A tyrosine on a strand near the end of the baseplate hub distal subunit lies in the site examined here, among acidic side chains and small nonpolar patches. The binder is a nanobody. Nothing here has been assayed: the structures and every effect on binding are a model's predictions.

Target sequence: MKPRLNIIPAVKIINVNGKEIKIPKLGFRQMKLMKDMQGVDDCMVGLLDSIRPGLTAAEADMVILHLLAFNKRIQTVQLVGGVEIDIDKAYMCAVYDFDFDGKTIHFKAPAVTDRFVSKIDILEKQFDRDKTGFDFDFREAPAFVLDWADEIIATIALDTPVGTIYGGSSIVGTI

Starting nanobody: DVQLVESGGGLVQPGGSLRLSCAASESISSFPRVAWYRQGPGEQRELVAVINNQDGLFYADSVKGRFTISRDNAKNMVYLLMSNLRPEDTAVYYCNRRLNSPWGQGTQVTVSS

This is the structural model for those sequences.
């Protein structure tokens, strides 16, 4: 008896931050929602949760990038202004742990649904008191501490001959 | 705050080699990337090479095959090995770890006969 060939699933498997993520093919209705989107809204959050619950904002940007490529909304490799852009070379660039006075200050990675109004708001909301083991007064901290907020809300990066592109929306917008 | 200090520049003849060093004041294993940039006289700063936190490598087309970026996490060092140097490689070289890091003083590389 000849072995049956297994039908290859219509998914692309990627590894994001040690998590195996199955990138699906989308139906017509889902594709239309993606075309009409200008960012991550409630519909995109629902789609991301169906793919993998509990993604961080950085993980979600990676998943969205691959979702768009697998569903042919963008190409994996393309020329933009004569410069080759390869989205498979995108990488996670956020930082959630910072040294200060010989101690490490820990932060939680932002969720896809987190919203912030300022750098101080980012620091206070994302501060991980339990992991850090002590309180930290960001309002009295040296000014350079505010720059940590930019690293905490960072997501992904793509290096190109004309510079590094930061953020999933910016990478897609460049293409 | 993390400080990156460039060193290893100097005067070298065309075809020569030089190794630049980028020393970090704290562990580099947590950095998402370290990049070398350069700025020639009257030019804008340009990206030269990157090593990212997944050991992904990037090189500008002008240096591919001649330059090698590497890191030593135990020493908190990132290196740029420059081989077969040309006069057009003359620049101040800077290392930087992310979007908003301040630029250091850099290290001058001069390639001339």
């Amino acid at each position: 008896m000849k072995p049956r060939l297994n039908i290859i699933p219509a998914v692309k498997i990627i590894n994001v931050n040690g998590k195996e993520i199955k990138i699906p093919k989308l139906g017509f209705r889902q594709m239309k929602l993606m075309k009409d989107m200008q960012g991550v809204d409630d519909c995109m959050v629902g789609l991301l949760d169906s793919i993998r619950p509990g993604l961080t904002a950085a993980e979600a940007d990676m998943v969205i990038l691959h979702l768009l490529a697998f569903n042919k909304r963008i190409q994996t490799v393309q020329l933009v202004g004569g410069v080759e852009i390869d989205i498979d070379k995108a990488y996670m660039c956020a930082v959630y742990d910072f040294d200060f006075d010989g101690k490490t200050i820990h932060f939680k990675a932002p969720a896809v649904t987190d919203r912030f109004v300022s750098k101080i708001d980012i620091l206070e909301k994302q501060f991980d008191r339990d992991k850090t083991g002590f309180d930290f007064d960001f309002r009295e901290a040296p000014a350079f501490v505010l720059d940590w907020a930019d690293e905490i809300i960072a997501t992904i990066a793509l290096d190109t001959p004309v510079g590094t592109i930061y953020g999933g929306s910016s990478i897609v917008g460049t293409i | 705050d993390v400080q990156l200090v460039e060193s290893g520049g100097g005067l070298v003849q065309p075809g020569g080699s030089l190794r630049l060093s980028c020393a970090a004041s704290e562990s580099i294993s947590s950095f998402p990337r370290v990049a070398w940039y350069r700025q020639g006289p009257g030019e804008q700063r340009e990206l030269v090479a990157v090593i990212n936190n997944q050991d992904g490598l990037f090189y500008a087309d002008s240096v591919k095959g001649r330059f090698t970026i590497s890191r030593d996490n135990a020493k908190n060092m990132v290196y740029l090995l420059m081989s077969n140097l040309r006069p057009e490689d003359t620049a101040v070289y800077y290392c930087n770890r992310r979007l908003n890091s301040p630029w250091g003083q850099g290290t001058q590389v001069t390639v001339s006969s």

Numbering runs sequentially along each chain, without an antibody scheme. The tyrosine is the target's Tyr166, initially met by the binder's Arg33 in CDR1 and Leu99 in CDR3. The starting nanobody serves as the current lead.

The first variant combines F58Y in CDR2 with R97K in CDR3. Phe58 rests against the target's Asp159, Thr160 and Pro161, while Arg97 forms a salt bridge with its Glu151. The predicted effect on binding is sharply downward. No reliable pose emerges, so the added hydroxyl and the altered basic group cannot be judged separately.

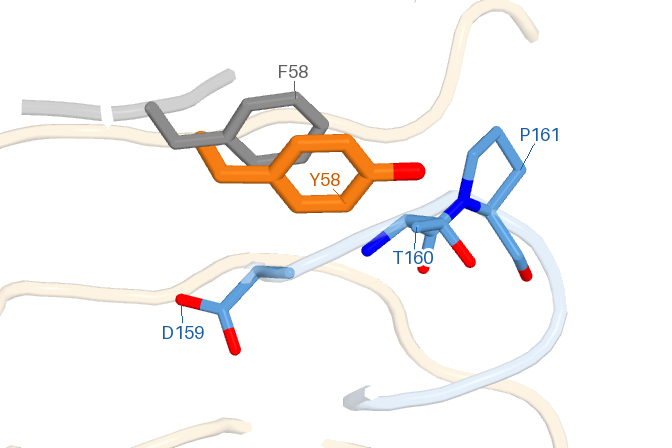
F58Y beside the target's Asp159, Thr160 and Pro161, with the old side chain gray, the new one orange and target residues blue. The close-ups each come from a single predicted structure, whose polar contacts are dashed; the text counts only contacts that most of the models share.

The next pair is R33M and L99V. Arg33 hydrogen bonds to the target's Tyr91, Thr164 and Tyr166 and pairs with its Asp159; Leu99 leans on Tyr166. Introduced together, the mutations severely impair predicted binding. Again the pose is uncertain. Methionine cannot reproduce arginine's polar network and valine has less reach than leucine, so either could be responsible.

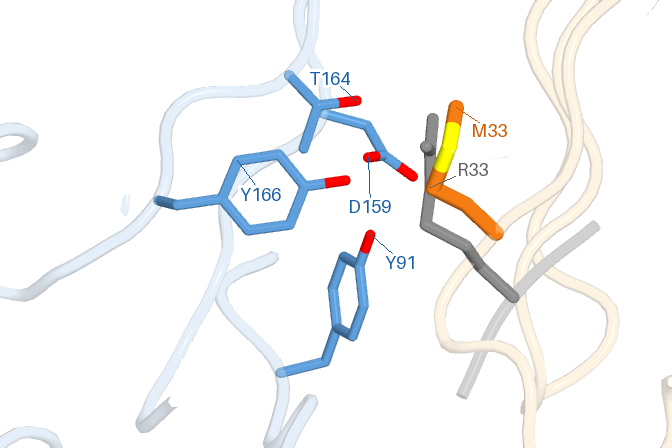
R33M with the target's Tyr91, Asp159, Thr164 and Tyr166.

S30R in CDR1 is paired with R97S. Ser30 only grazes the target's Val95, and Arg97 holds its salt bridge to Glu151. With both mutations, engagement will likely be greatly enhanced, and this variant becomes the current lead. Arg30 forms a salt bridge with the target's Asp99 and a hydrogen bond with Thr104, while Ser97 makes no lasting contact. A long cation plausibly suits this acidic surface, although either mutation may contribute.

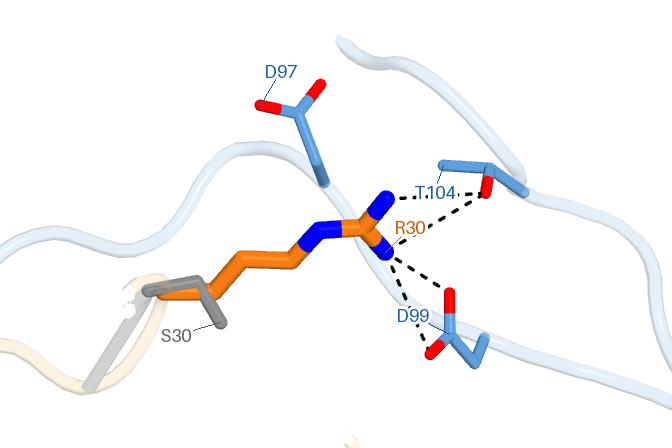
S30R with the target's Asp97, Asp99 and Thr104.

S101L replaces a CDR3 serine that has no stable contact with the target. The variant is predicted to bind far worse than the current lead. Leucine finds no partner either, and the contacts leave the loss unexplained.

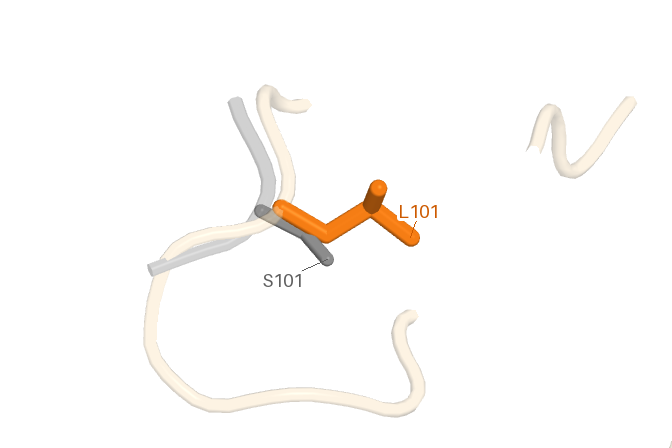
S101L, with no target residue close enough to draw.

L99E puts a charge in place of a leucine that now touches the target's Asp150, Glu151 and Tyr166. Predicted binding rises, and the mutation is kept. Glu99 lies against Tyr166 and hydrogen bonds to it, while the binder's Arg98 trades its salt bridge with Glu151 for a hydrogen bond to the Asp150 backbone. Glutamate probably works by retaining packing while adding a polar tip.

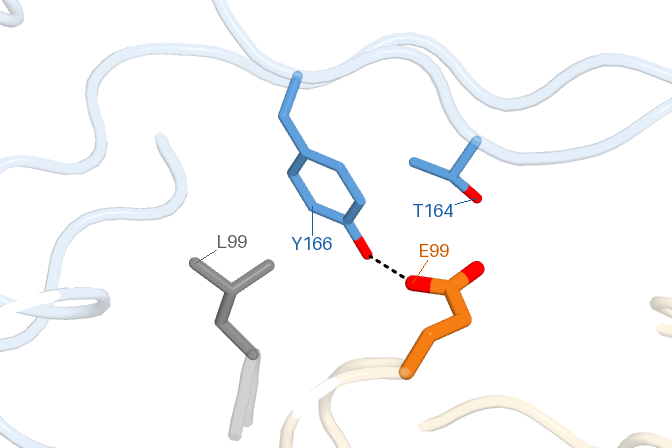
L99E near the target's Thr164 and Tyr166, with the old binder laid onto the new pose.

F58V is now combined with S101L. Phe58 covers the target's Asp159 through Pro161, and Ser101 still has no partner. Together the mutations improve predicted binding, and both enter the current lead. Val58 keeps the same neighbors, Leu101 settles against the target's Asp147 and Glu151, and the binder's Pro102 also reaches Asp147. The binder's Asn52 gains a hydrogen bond to Asp159. Since S101L alone fared badly, its value may depend on Val58, Glu99 or both.

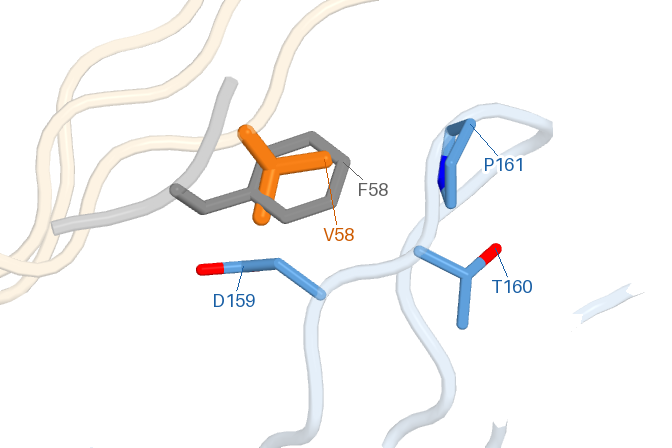
F58V with the target's Asp159, Thr160 and Pro161.

V58I and L101S alter the valine on the target's Asp159 through Pro161 and the leucine on its Asp147 and Glu151. Engagement is expected to be strongly impaired. Ile58 touches only Asp159, Ser101 has no steady contact, and the binder's Glu99 and Pro102 lose packing. With two patches eroded at once, neither mutation can take the blame alone.

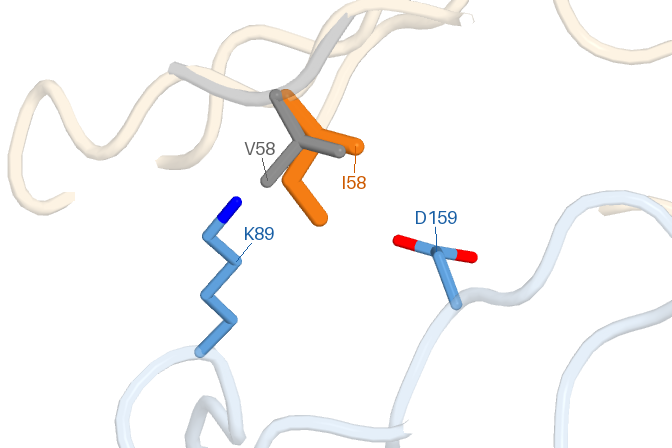
V58I near the target's Lys89 and Asp159, with the old binder laid onto the new pose.

R30S and L101S restore two original serines. In the current lead, Arg30 lies against the target's Phe98 and pairs with Glu151, which Leu101 touches along with Asp147. The modelled variant binds much worse. Neither serine holds the target, and the binder's Arg33, Leu47 and Asn52 also lose contacts, suggesting that short side chains here loosen the wider interface.

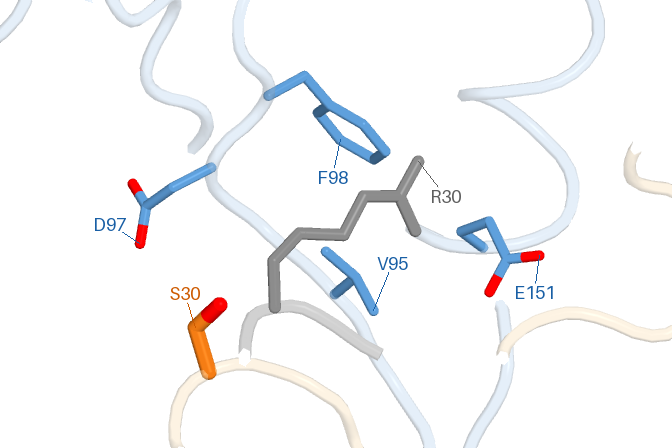
R30S with the target's Val95, Asp97, Phe98 and Glu151.

V58F comes with E99I. Val58 sits on the target's Asp159 through Pro161, and Glu99 hydrogen bonds to its Tyr166. The predicted direction is downward. Phe58 keeps the same partners and Ile99 still touches Tyr166, but cannot hydrogen bond to it. The bond from the binder's Asn52 to Asp159 also disappears. These polar losses may outweigh small gains by the binder's Arg30 and Arg98.

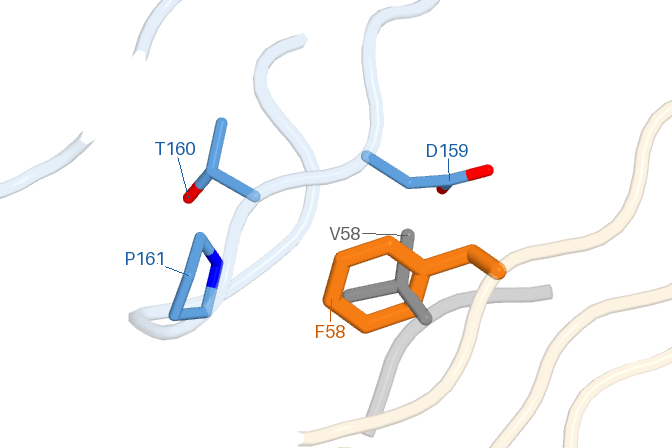
V58F with the target's Asp159, Thr160 and Pro161.

R98Y and E99D change adjacent CDR3 residues that both lie against the target's Tyr166. The pair greatly weakens predicted binding. Tyr98 spreads across the target's Cys93, Glu151 and Tyr166, but Asp99 loses hold, and the binder's Leu101 and Pro102 shed contacts. Aspartate may be too short despite carrying the same charge, though the tyrosine could also be at fault.

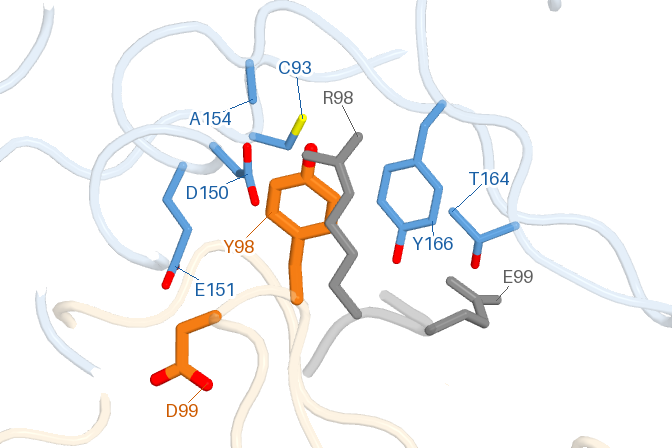
R98Y and E99D with the target's Cys93, Asp150, Glu151, Ala154, Thr164 and Tyr166.

E99S changes only the glutamate bonded to the target's Tyr166. Engagement will likely be much reduced. Ser99 makes no lasting contact, the binder's Arg98 leaves Tyr166 for Glu151, and Leu101 and Pro102 again lose packing. A polar group apparently needs enough reach here, and Glu99 may help position the rest of CDR3.

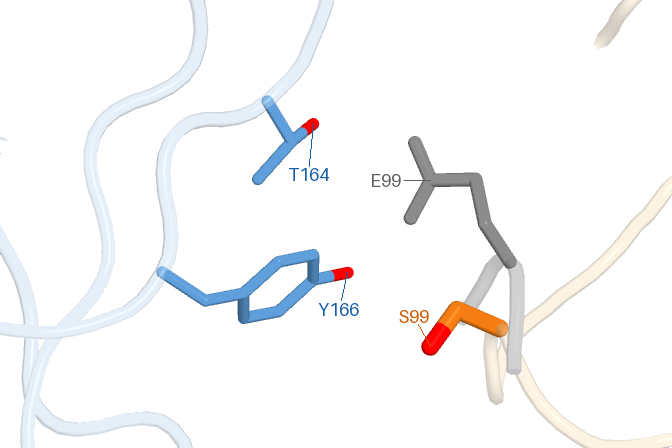
E99S with the target's Thr164 and Tyr166.

R33K replaces the arginine linking the target's Tyr91, Asp159, Thr164 and Tyr166. The variant is predicted to bind about as well as the current lead, which stays in place. Lys33 touches Tyr91 and keeps the hydrogen bonds to Thr164 and Tyr166, but lacks the salt bridge and the bond to Tyr91. A long hydrogen bond donor thus seems sufficient.

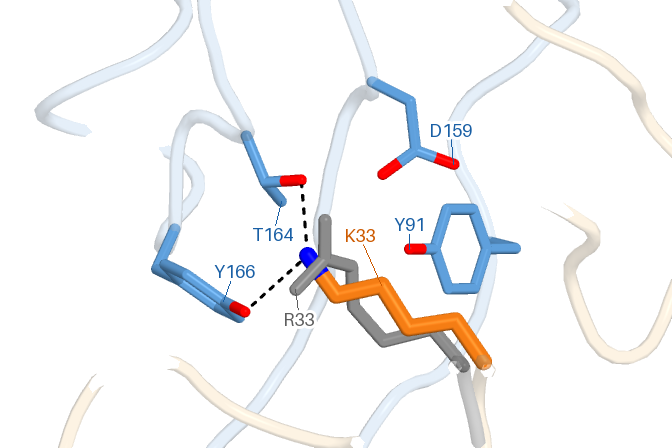
R33K with the target's Tyr91, Asp159, Thr164 and Tyr166.

P32I replaces a CDR1 proline nestled against the target's Cys93 and Val95. Computed binding falls steeply. Ile32 keeps both neighbors and adds Tyr91, but the binder's Asn52 and Asn53 lose their hydrogen bonds to the target's Asp159 and Met92 backbone. Extra bulk, or the loss of proline's rigidity, may displace CDR2.

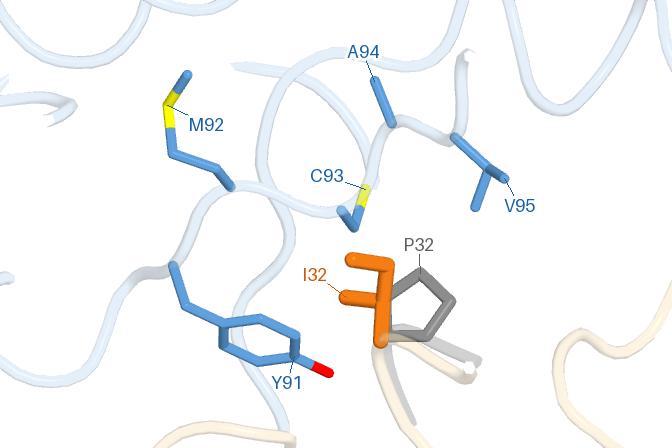
P32I with the target's Tyr91 through Val95.

R30Q removes the charge from the residue touching the target's Phe98 and Glu151. The mutation severely impairs predicted binding. Gln30 finds no steady partner and the pose shifts: CDR2 bonds to the target's Lys89, while the binder's Arg33 loses its bond to Tyr166. Arginine's charge and reach probably help fix the orientation.

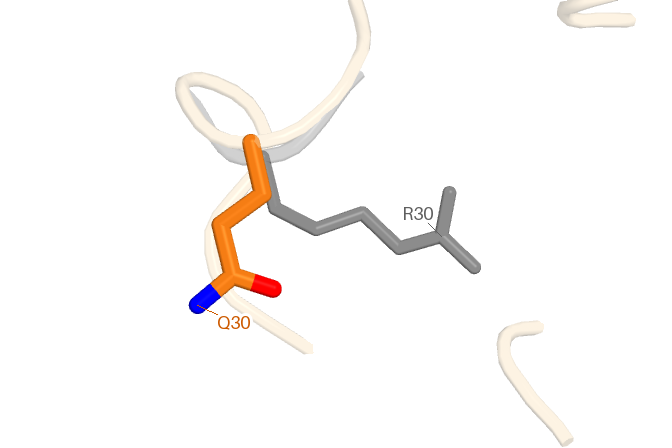
R30Q, with the old binder laid onto the new pose and no target residue close enough to draw.

Y59F removes a hydroxyl from a CDR2 residue that only brushes the target's Pro161. Engagement is expected to be much weaker. Phe59 makes the same marginal contact, yet the binder's Arg33, Leu47 and Asn52 lose interactions. The hydroxyl may support the nanobody's own structure, but its target contacts offer no explanation.

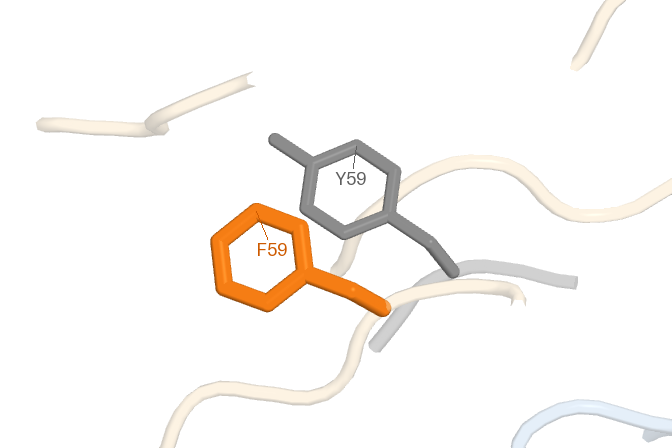
Y59F, with no target residue close enough to draw.

The best design overall carries S30R, F58V, R97S, L99E and S101L. It has a confidently modelled interface and is predicted to bind far better than the starting nanobody.

Final sequence: DVQLVESGGGLVQPGGSLRLSCAASESISRFPRVAWYRQGPGEQRELVAVINNQDGLVYADSVKGRFTISRDNAKNMVYLLMSNLRPEDTAVYYCNSRENLPWGQGTQVTVSS

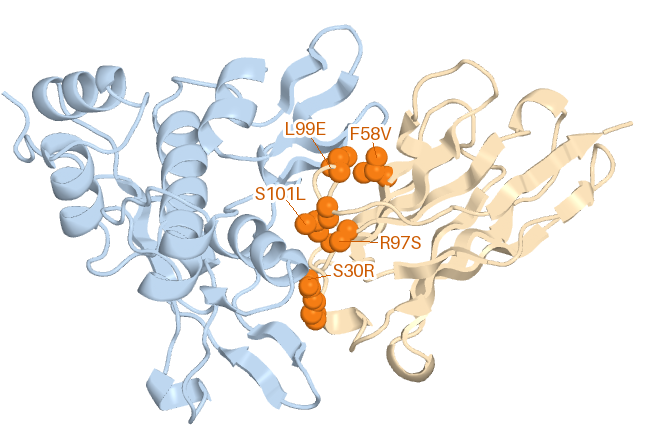
The final complex, with the target pale blue, the binder pale orange and side chains that differ from the start as orange spheres.

For this target, the predictions favor arginine at binder position 30 to reach the acidic surface, arginine or lysine at 33 to bond with the target's Thr164 and Tyr166, and glutamate at 99 to meet Tyr166 with both packing and a hydrogen bond. They support keeping the binder's Pro32 against the target's Cys93 and Val95, and retaining its Tyr59. Valine at 58, on the target's Asp159 through Pro161, and leucine at 101, on its Asp147 and Glu151, are favored as a pair alongside Glu99. They disfavor neutral replacements at 30, short side chains at 99, and added bulk that costs existing hydrogen bonds.